The target was a nonstructural protein from an unclassified Microviridae virus, possibly just one domain of it.

Target sequence (residues cited without a prefix): MLKAFSIFDNQTNVFHQPFFVEHHQVALRYFVSLCRDEKSDICKFPAAFNLFELGSFDEQSGEFLALEQKVNHGFASAYINQEK

Starting antibody Fv (heavy chain H: and light chain L:, each numbered sequentially): VH: QVQLVQSGAEVKKPGASVKVSCKASGYTSNLFFIHWVRQAPGQGLEWMGTIEMVTGVTNYAQKFQGRVSMTRDTSTSTVYMELSSLRYEDTAVYYCARSDLDIDLDPSSPFSPRLEYWGQGTLVTVSS VL: QSVLTQPASVSGSPGQSITISCTGTSSDVGRYNGVSWYQQHPGKAPKLMIYEDSKLASGVSSRFSGSKSGNTASLTISGLQAEDEADYYCFSYATDDYYVFGGGTKLTVL

Modelled complex:
Amino acid sequence: MLKAFSIFDNQTNVFHQPFFVEHHQVALRYFVSLCRDEKSDICKFPAAFNLFELGSFDEQSGEFLALEQKVNHGFASAYINQEK
Amino acid sequence: QVQLVQSGAEVKKPGASVKVSCKASGYTSNLFFIHWVRQAPGQGLEWMGTIEMVTGVTNYAQKFQGRVSMTRDTSTSTVYMELSSLRYEDTAVYYCARSDLDIDLDPSSPFSPRLEYWGQGTLVTVSS
Amino acid sequence: QSVLTQPASVSGSPGQSITISCTGTSSDVGRYNGVSWYQQHPGKAPKLMIYEDSKLASGVSSRFSGSKSGNTASLTISGLQAEDEADYYCFSYATDDYYVFGGGTKLTVL
Repeated sequence: MLKAFSIFDNQTNVFHQPFFVEHHQVALRYFVSLCRDEKSDICKFPAAFNLFELGSFDEQSGEFLALEQKVNHGFASAYINQEK
Repeated sequence: QVQLVQSGAEVKKPGASVKVSCKASGYTSNLFFIHWVRQAPGQGLEWMGTIEMVTGVTNYAQKFQGRVSMTRDTSTSTVYMELSSLRYEDTAVYYCARSDLDIDLDPSSPFSPRLEYWGQGTLVTVSS
Repeated sequence: QSVLTQPASVSGSPGQSITISCTGTSSDVGRYNGVSWYQQHPGKAPKLMIYEDSKLASGVSSRFSGSKSGNTASLTISGLQAEDEADYYCFSYATDDYYVFGGGTKLTVL
């Protein structure tokens, strides 16, 4: 079962093309990488983009399962300038 | 160095609630997850749930769904676990454990959870 | 909630090697490269020993090693020492965003 995610653009009110990962932490790692990419709109306008968990994809049946309520993993601005 | 310091031991009656705190200190970011793990006397480790520090998004073990609530305060780097409707079998040591988001890995790298840092544990005793 | 299957106890003599098994399913141990192992001495918090099935945690002796085949992960301790006497737990991510510990194994050094 893969987890489906999309980045929502709050300026256009449109979800980006969804992507699929094994775990939400992989999606968070990807989102943080975009927050650090100086060429991305997410890095340029971090208060305009947030990451949503949409549902899942069953690799055995080929079926999509939507969440009744999308999970908001926050705006890019919540992740930017975080140091480890 | 990362440290997790938990609140002190508690004695509660059946039907009450308990709230245990776990404060992260040291040079850290908020890019981490706190897991709560309990251990009844003479028993093994039992995973209860996880909270994302950045967003407060939680995932609870089904056994505790409806009785457990995890919250966080990013300004103090503190996480709270509240367990309600306490029973005698809830007597246990409650641990918090930290798992970092591995942001330095290639974004395509597989998921690899680990509980690298542990609090000292908080004994909660449920008795009449 | 499921529990990963570990033997209740194992024993060995100083200097020998022992192996602790952790058996799950194709939906947890067998699906991900995320098995980790924890050592717990009496009265103390658990300590991370192995992560990502086989990676040694910082500050842990290379006498400890991890492996996985199918749905079974293994922790091996070579050159067994008295201080290795402890409880050992495997831990895995499972589908649906939850985690599961093994039942635990008490290691006795004779």

Every structure and outcome here was predicted by computer, not measured in an assay.

## Round 1: H:L101V/H:L105W

This pair of CDR-H3 changes was predicted to bind more weakly than the starting baseline. H:L101 had packed against Q25 and L28 on a target helix, while H:L105 grazed R29. The variant could not be placed reliably on the target, so it was unclear whether the shorter valine or the bulky tryptophan was responsible.

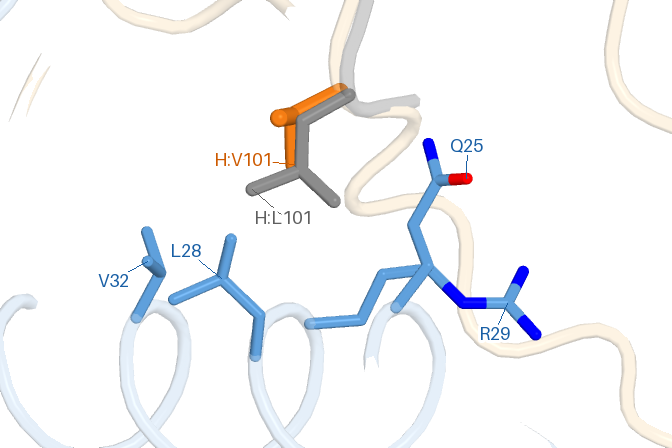
H:L101V near Q25 and L28, with the old side chain gray, the new one orange and target residues blue. Only one of the repeated predictions is pictured each time, with dashes for its possible hydrogen bonds; the text counts only contacts that most of the models share.

## Round 2: H:P107M

Methionine at this CDR-H3 position was predicted to be neutral. The proline had rested on Y30 and S33, and its longer, flexible replacement lay against Y30 and F19. Elsewhere, L:D97 lost its hydrogen bond to H24. The rearrangement brought no net gain, and the baseline stayed.

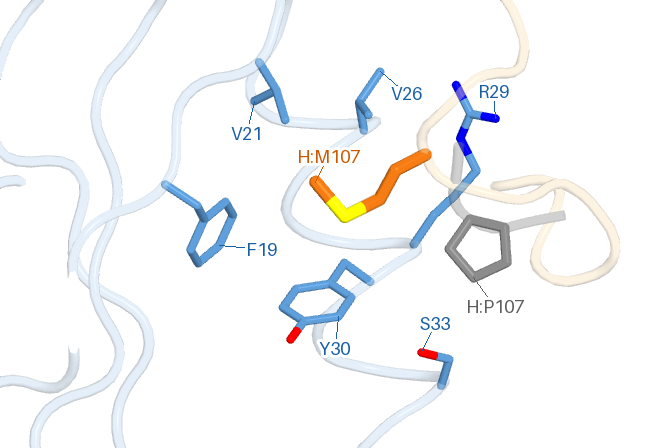
H:P107M with F19, Y30 and S33.

## Round 3: H:N30T

This CDR-H1 change left predicted binding about the same. Threonine kept the backbone hydrogen bond to Q82 and added a second bond to that residue. The bond from L:D97 to H24 disappeared again, perhaps offsetting the addition.

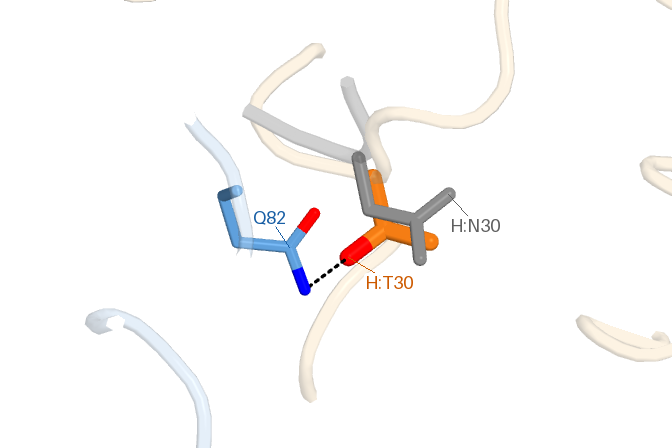
H:N30T beside Q82.

## Round 4: H:S29T/L:R31K/L:Y93L

The three changes together were neutral in silico. H:T29 sat more snugly on Q82 than serine had, and leucine took over the tyrosine's packing on H23. In CDR-L1, lysine gave up the arginine's salt bridge with E59 and only brushed M1, suggesting that the bridge was dispensable or compensated for.

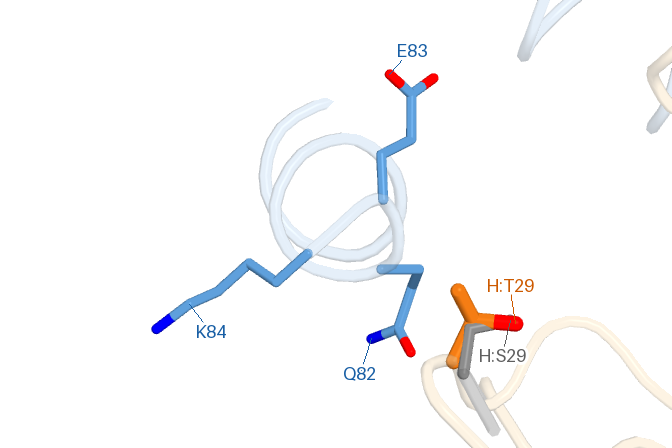
H:S29T near Q82 and E83.

## Round 5: H:D106L/L:Y93S/L:Y99F

Predicted binding again hardly moved. Position H:106 bonded to R29 through its backbone, which leucine could do as well as aspartate. In CDR-L3, serine lost the tyrosine's hold on H23, while L:F99 remained at the fringe of H23 and Q25. L:D97 gained packing on H24, and H:E52 lost its hydrogen bond to H73.

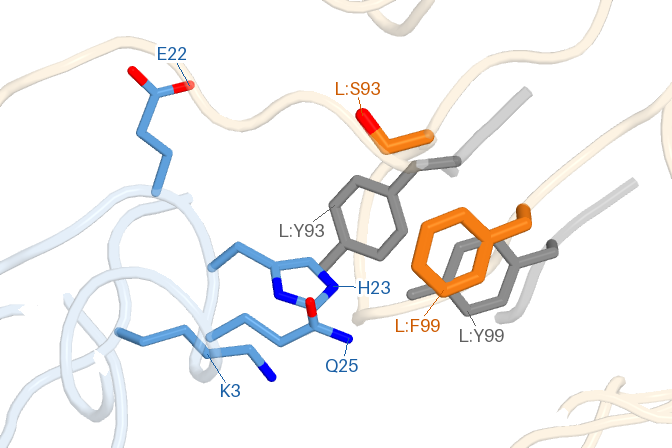
L:Y99F and L:Y93S near H23 and Q25.

## Round 6: H:L105E

Glutamate here was predicted to be neutral. An acid near R29 could in principle form a salt bridge, but this one only skimmed the arginine, as leucine had. The bond between H:E52 and H73 also dropped out.

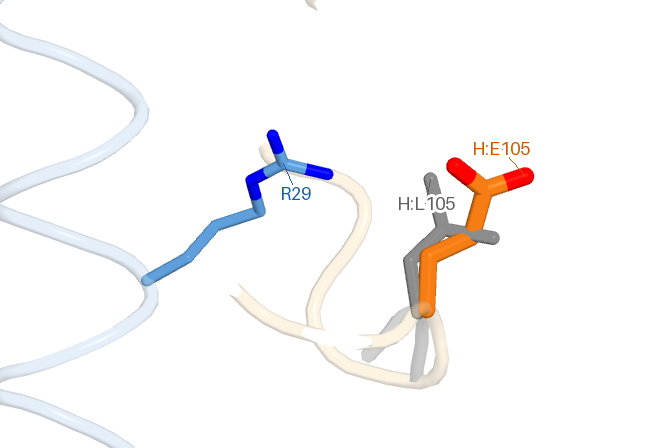
H:L105E beside R29.

## Round 7: H:Y27N

This variant performed like the baseline in silico. Neither tyrosine nor asparagine at this CDR-H1 position made lasting contact with the target, which probably explained the indifference.

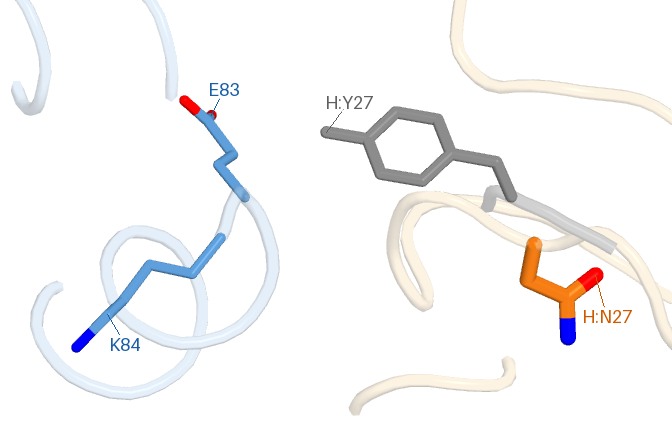
H:Y27N with E83 and K84.

## Round 8: H:I103T/L:Y93D/L:Y99D

This combination was predicted to bind more tightly and became the baseline. In CDR-H3, threonine preserved the isoleucine's packing on V32 and R36 and added a hydrogen bond to R36. Its methyl and hydroxyl groups plausibly suited a site that pairs a hydrophobic residue with a charged one. Both light-chain aspartates made only glancing contact with H23, though none of the three changes was tested alone to assign credit.

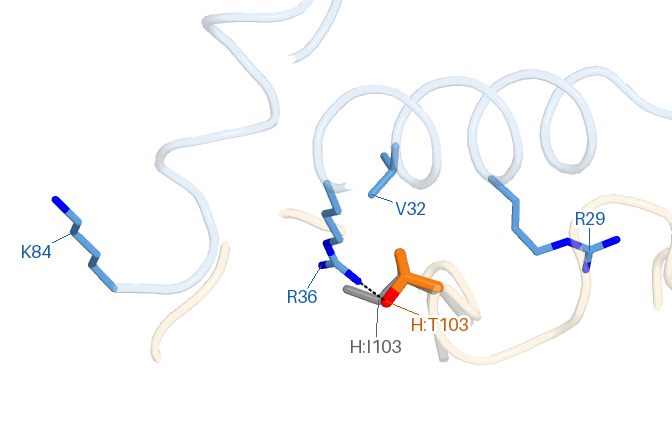
H:I103T with V32 and R36.

## Round 9: H:P107R/H:F111L/L:D97E

These changes were predicted to diminish binding and were dropped. Arginine lost the proline's packing on Y30. H:F111 had lain across E22, H23 and Q25, with a backbone hydrogen bond to E22, whereas leucine scarcely reached Q25.

Glutamate kept the charge of L:D97 but lost both the salt bridge to K3 and the hydrogen bond to H24. H:L101 also slipped off Q25, and H:L105 off R29. Any of these losses could have contributed.

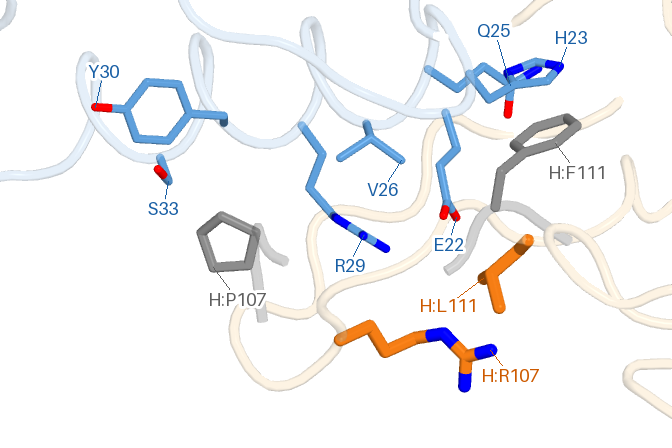
H:F111L and H:P107R near H23, Q25, R29 and Y30.

## Round 10: H:E52Y/H:L105D

This variant was a far poorer predicted binder, so the baseline held. In CDR-H2, tyrosine traded the glutamate's hydrogen bond to H73 for packing on L28 and Y79. H:L105, which had settled onto R29 in this baseline, became an aspartate that hardly met it.

H:T103 lost its packing on R36, H:P107 left Y30, and H:N30 lost a hydrogen bond to Q82. The pattern suggested a disturbed CDR-H3, without showing which change caused it.

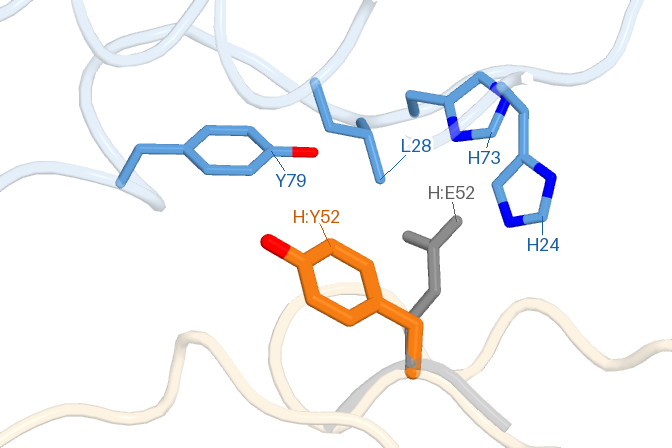
H:E52Y among L28, H73 and Y79.

## Round 11: H:N30T/H:S108Y

The pair was predicted to be neutral. Threonine retained both of the asparagine's hydrogen bonds to Q82, with less packing, and L:D97 drew closer to K3. Despite its size, the new CDR-H3 tyrosine only grazed R29 and Y30, adding little to the serine's faint contact.

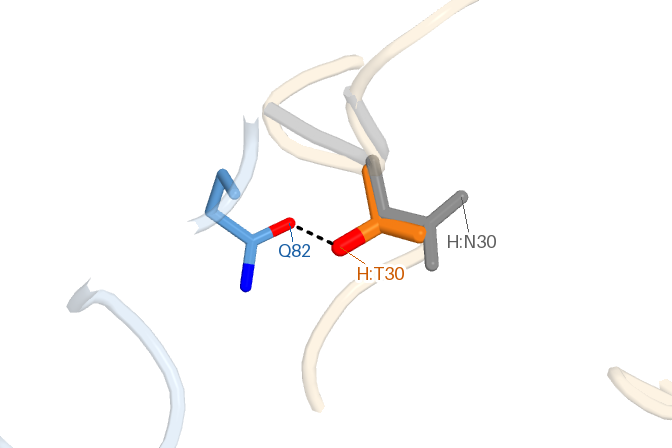
H:N30T next to Q82.

## Round 12: H:V54A/H:N59L/H:S109T

This set underperformed in silico and was discarded. In CDR-H2, valine had covered A78, Y79 and Q82, but the smaller alanine reached only Y79. H:T55 came off H73, while H:E52 gained packing on Y79. Position H:59 remained marginal to H24.

In CDR-H3, threonine lost the serine's backbone hydrogen bond to R29, perhaps because its branched side chain altered the loop. That loss and the thinner packing at H:54 were both plausible causes.

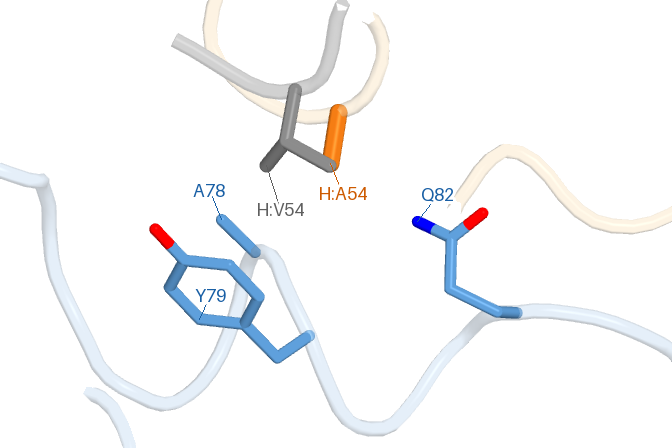
H:V54A with A78, Y79 and Q82.

## Round 13: H:S29H/H:F111Y

These two changes were predicted to boost binding and were carried forward. Histidine packed on Q82, where serine had hydrogen-bonded to the backbone. Tyrosine kept an aromatic ring against H23 and Q25 but gave up the contacts with E22. L:D97 gained packing on K3, and H:N30 lost a hydrogen bond to Q82. The contacts offered no clear explanation for the gain.

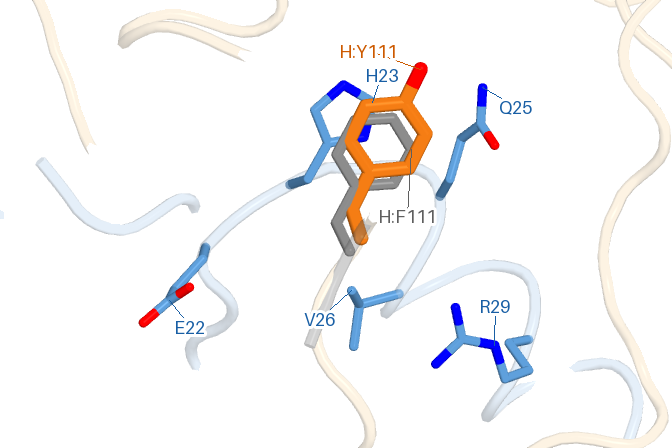
H:F111Y near E22, H23 and Q25.

## Round 14: H:V54L/H:S109E/H:S112T

The trio was predicted to be strongly deleterious and was not kept. Leucine packed on Y79 and Q82 instead of A78 and Y79. H:E109 lost the backbone bond to R29 and found no stable partner, while H:112 stayed off the target as either residue.

CDR-H3 appeared to shift: H:Y111 gained contacts with Q25 and V26, and H:P113 with H23, but H:P107 left Y30. L:D97 also lost its packing on H23 and its bond to H24.

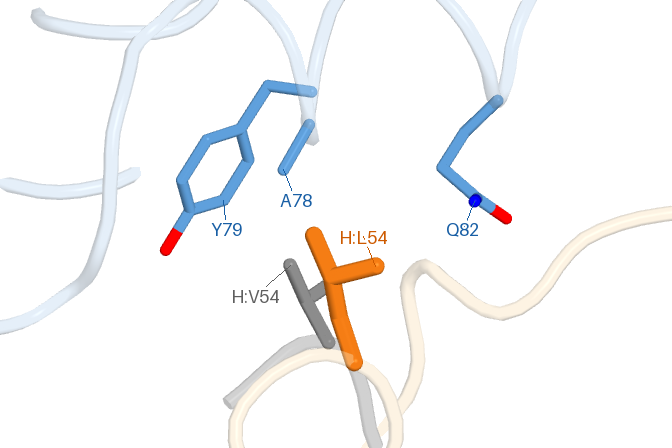
H:V54L near A78, Y79 and Q82.

## Round 15: H:V54L

On its own, this change was predicted to be neutral, leaving the baseline in place. Leucine kept the valine's packing on A78 and Y79 and extended to Q82. That tolerance pointed to the CDR-H3 changes as the likelier problem in round 14, particularly since both replacements of H:S109 had accompanied a lost bond to R29.

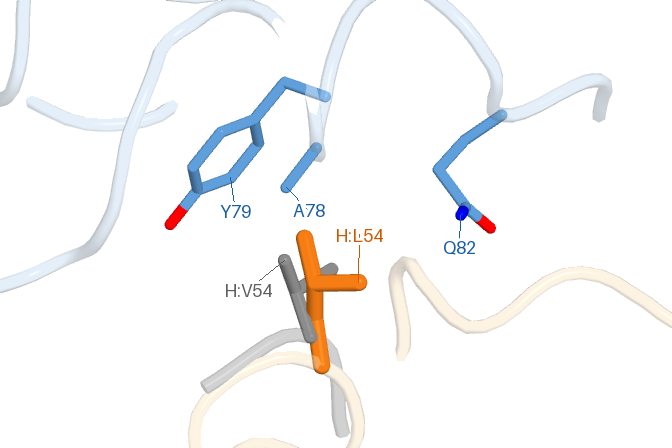
H:V54L alone, with A78, Y79 and Q82.

## Round 16: H:E52F

Phenylalanine was predicted to bind more tightly and became the baseline. It exchanged the hydrogen bond to H73 for packing on L28 and Y79, a hydrophobic patch that probably suited a ring better than a charge. H:T55 also gained contact with Y79, although H:L31 left Y79, H:V57 left H73 and H:L101 left R29.

Tyrosine had reached the same patch in round 10. That decline might therefore have come from H:L105D or the tyrosine's hydroxyl, though the baselines also differed.

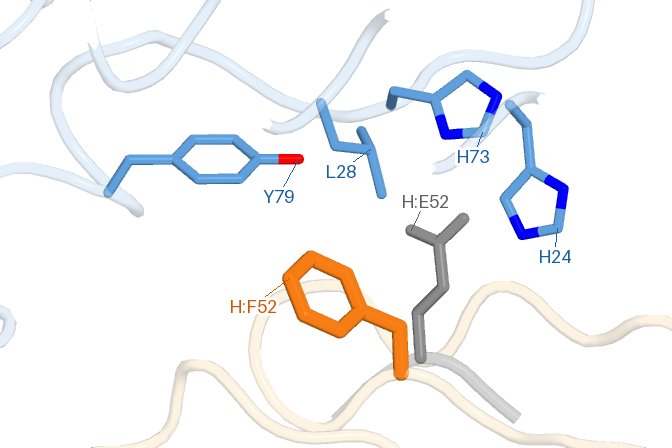
H:E52F among L28, H73 and Y79.

## What the predictions favored

The best design carried H:S29H/H:E52F/H:I103T/H:F111Y/L:Y93D/L:Y99D and was a far better predicted binder than the start.

Final sequence: VH: QVQLVQSGAEVKKPGASVKVSCKASGYTHNLFFIHWVRQAPGQGLEWMGTIFMVTGVTNYAQKFQGRVSMTRDTSTSTVYMELSSLRYEDTAVYYCARSDLDTDLDPSSPYSPRLEYWGQGTLVTVSS VL: QSVLTQPASVSGSPGQSITISCTGTSSDVGRYNGVSWYQQHPGKAPKLMIYEDSKLASGVSSRFSGSKSGNTASLTISGLQAEDEADYYCFSDATDDYDVFGGGTKLTVL

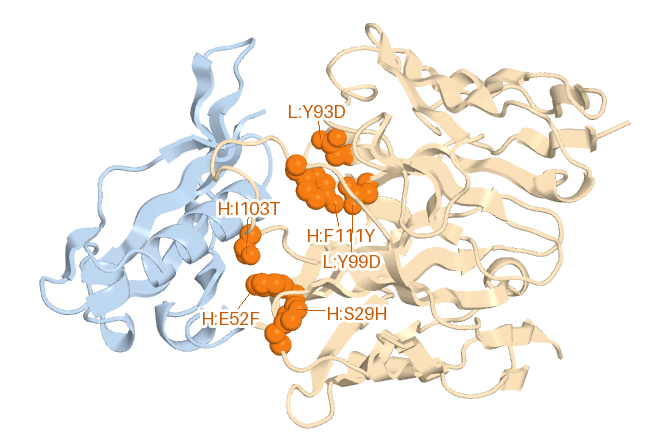
The final complex, with the target pale blue, the binder pale orange and side chains that differ from the start shown as orange spheres.

The predictions favored hydrophobic cover over Q25, L28, A78 and Y79, supplied by H:F33, H:L101, H:F52 and valine or leucine at H:54. Phenylalanine at H:52 was the only improvement isolated as a single change.

Along the target helix, the best design held R29 through backbone hydrogen bonds from H:D102, H:D106 and H:S109, with H:L105 packed alongside and the small, polar H:T103 meeting V32 and R36. Around the edges, it used an aromatic ring at H:111 against H23 and Q25, a short acid at L:97 for K3 and H24, and H:H29, H:N30 and H:L31 around Q82.

Changes to treat warily were smaller side chains at H:54, H:101 or H:111, replacement of H:S109, tryptophan or aspartate at H:105, arginine at H:107 and glutamate at L:97. Each appeared only alongside other changes in poorer predicted binders, so its individual cost remained uncertain.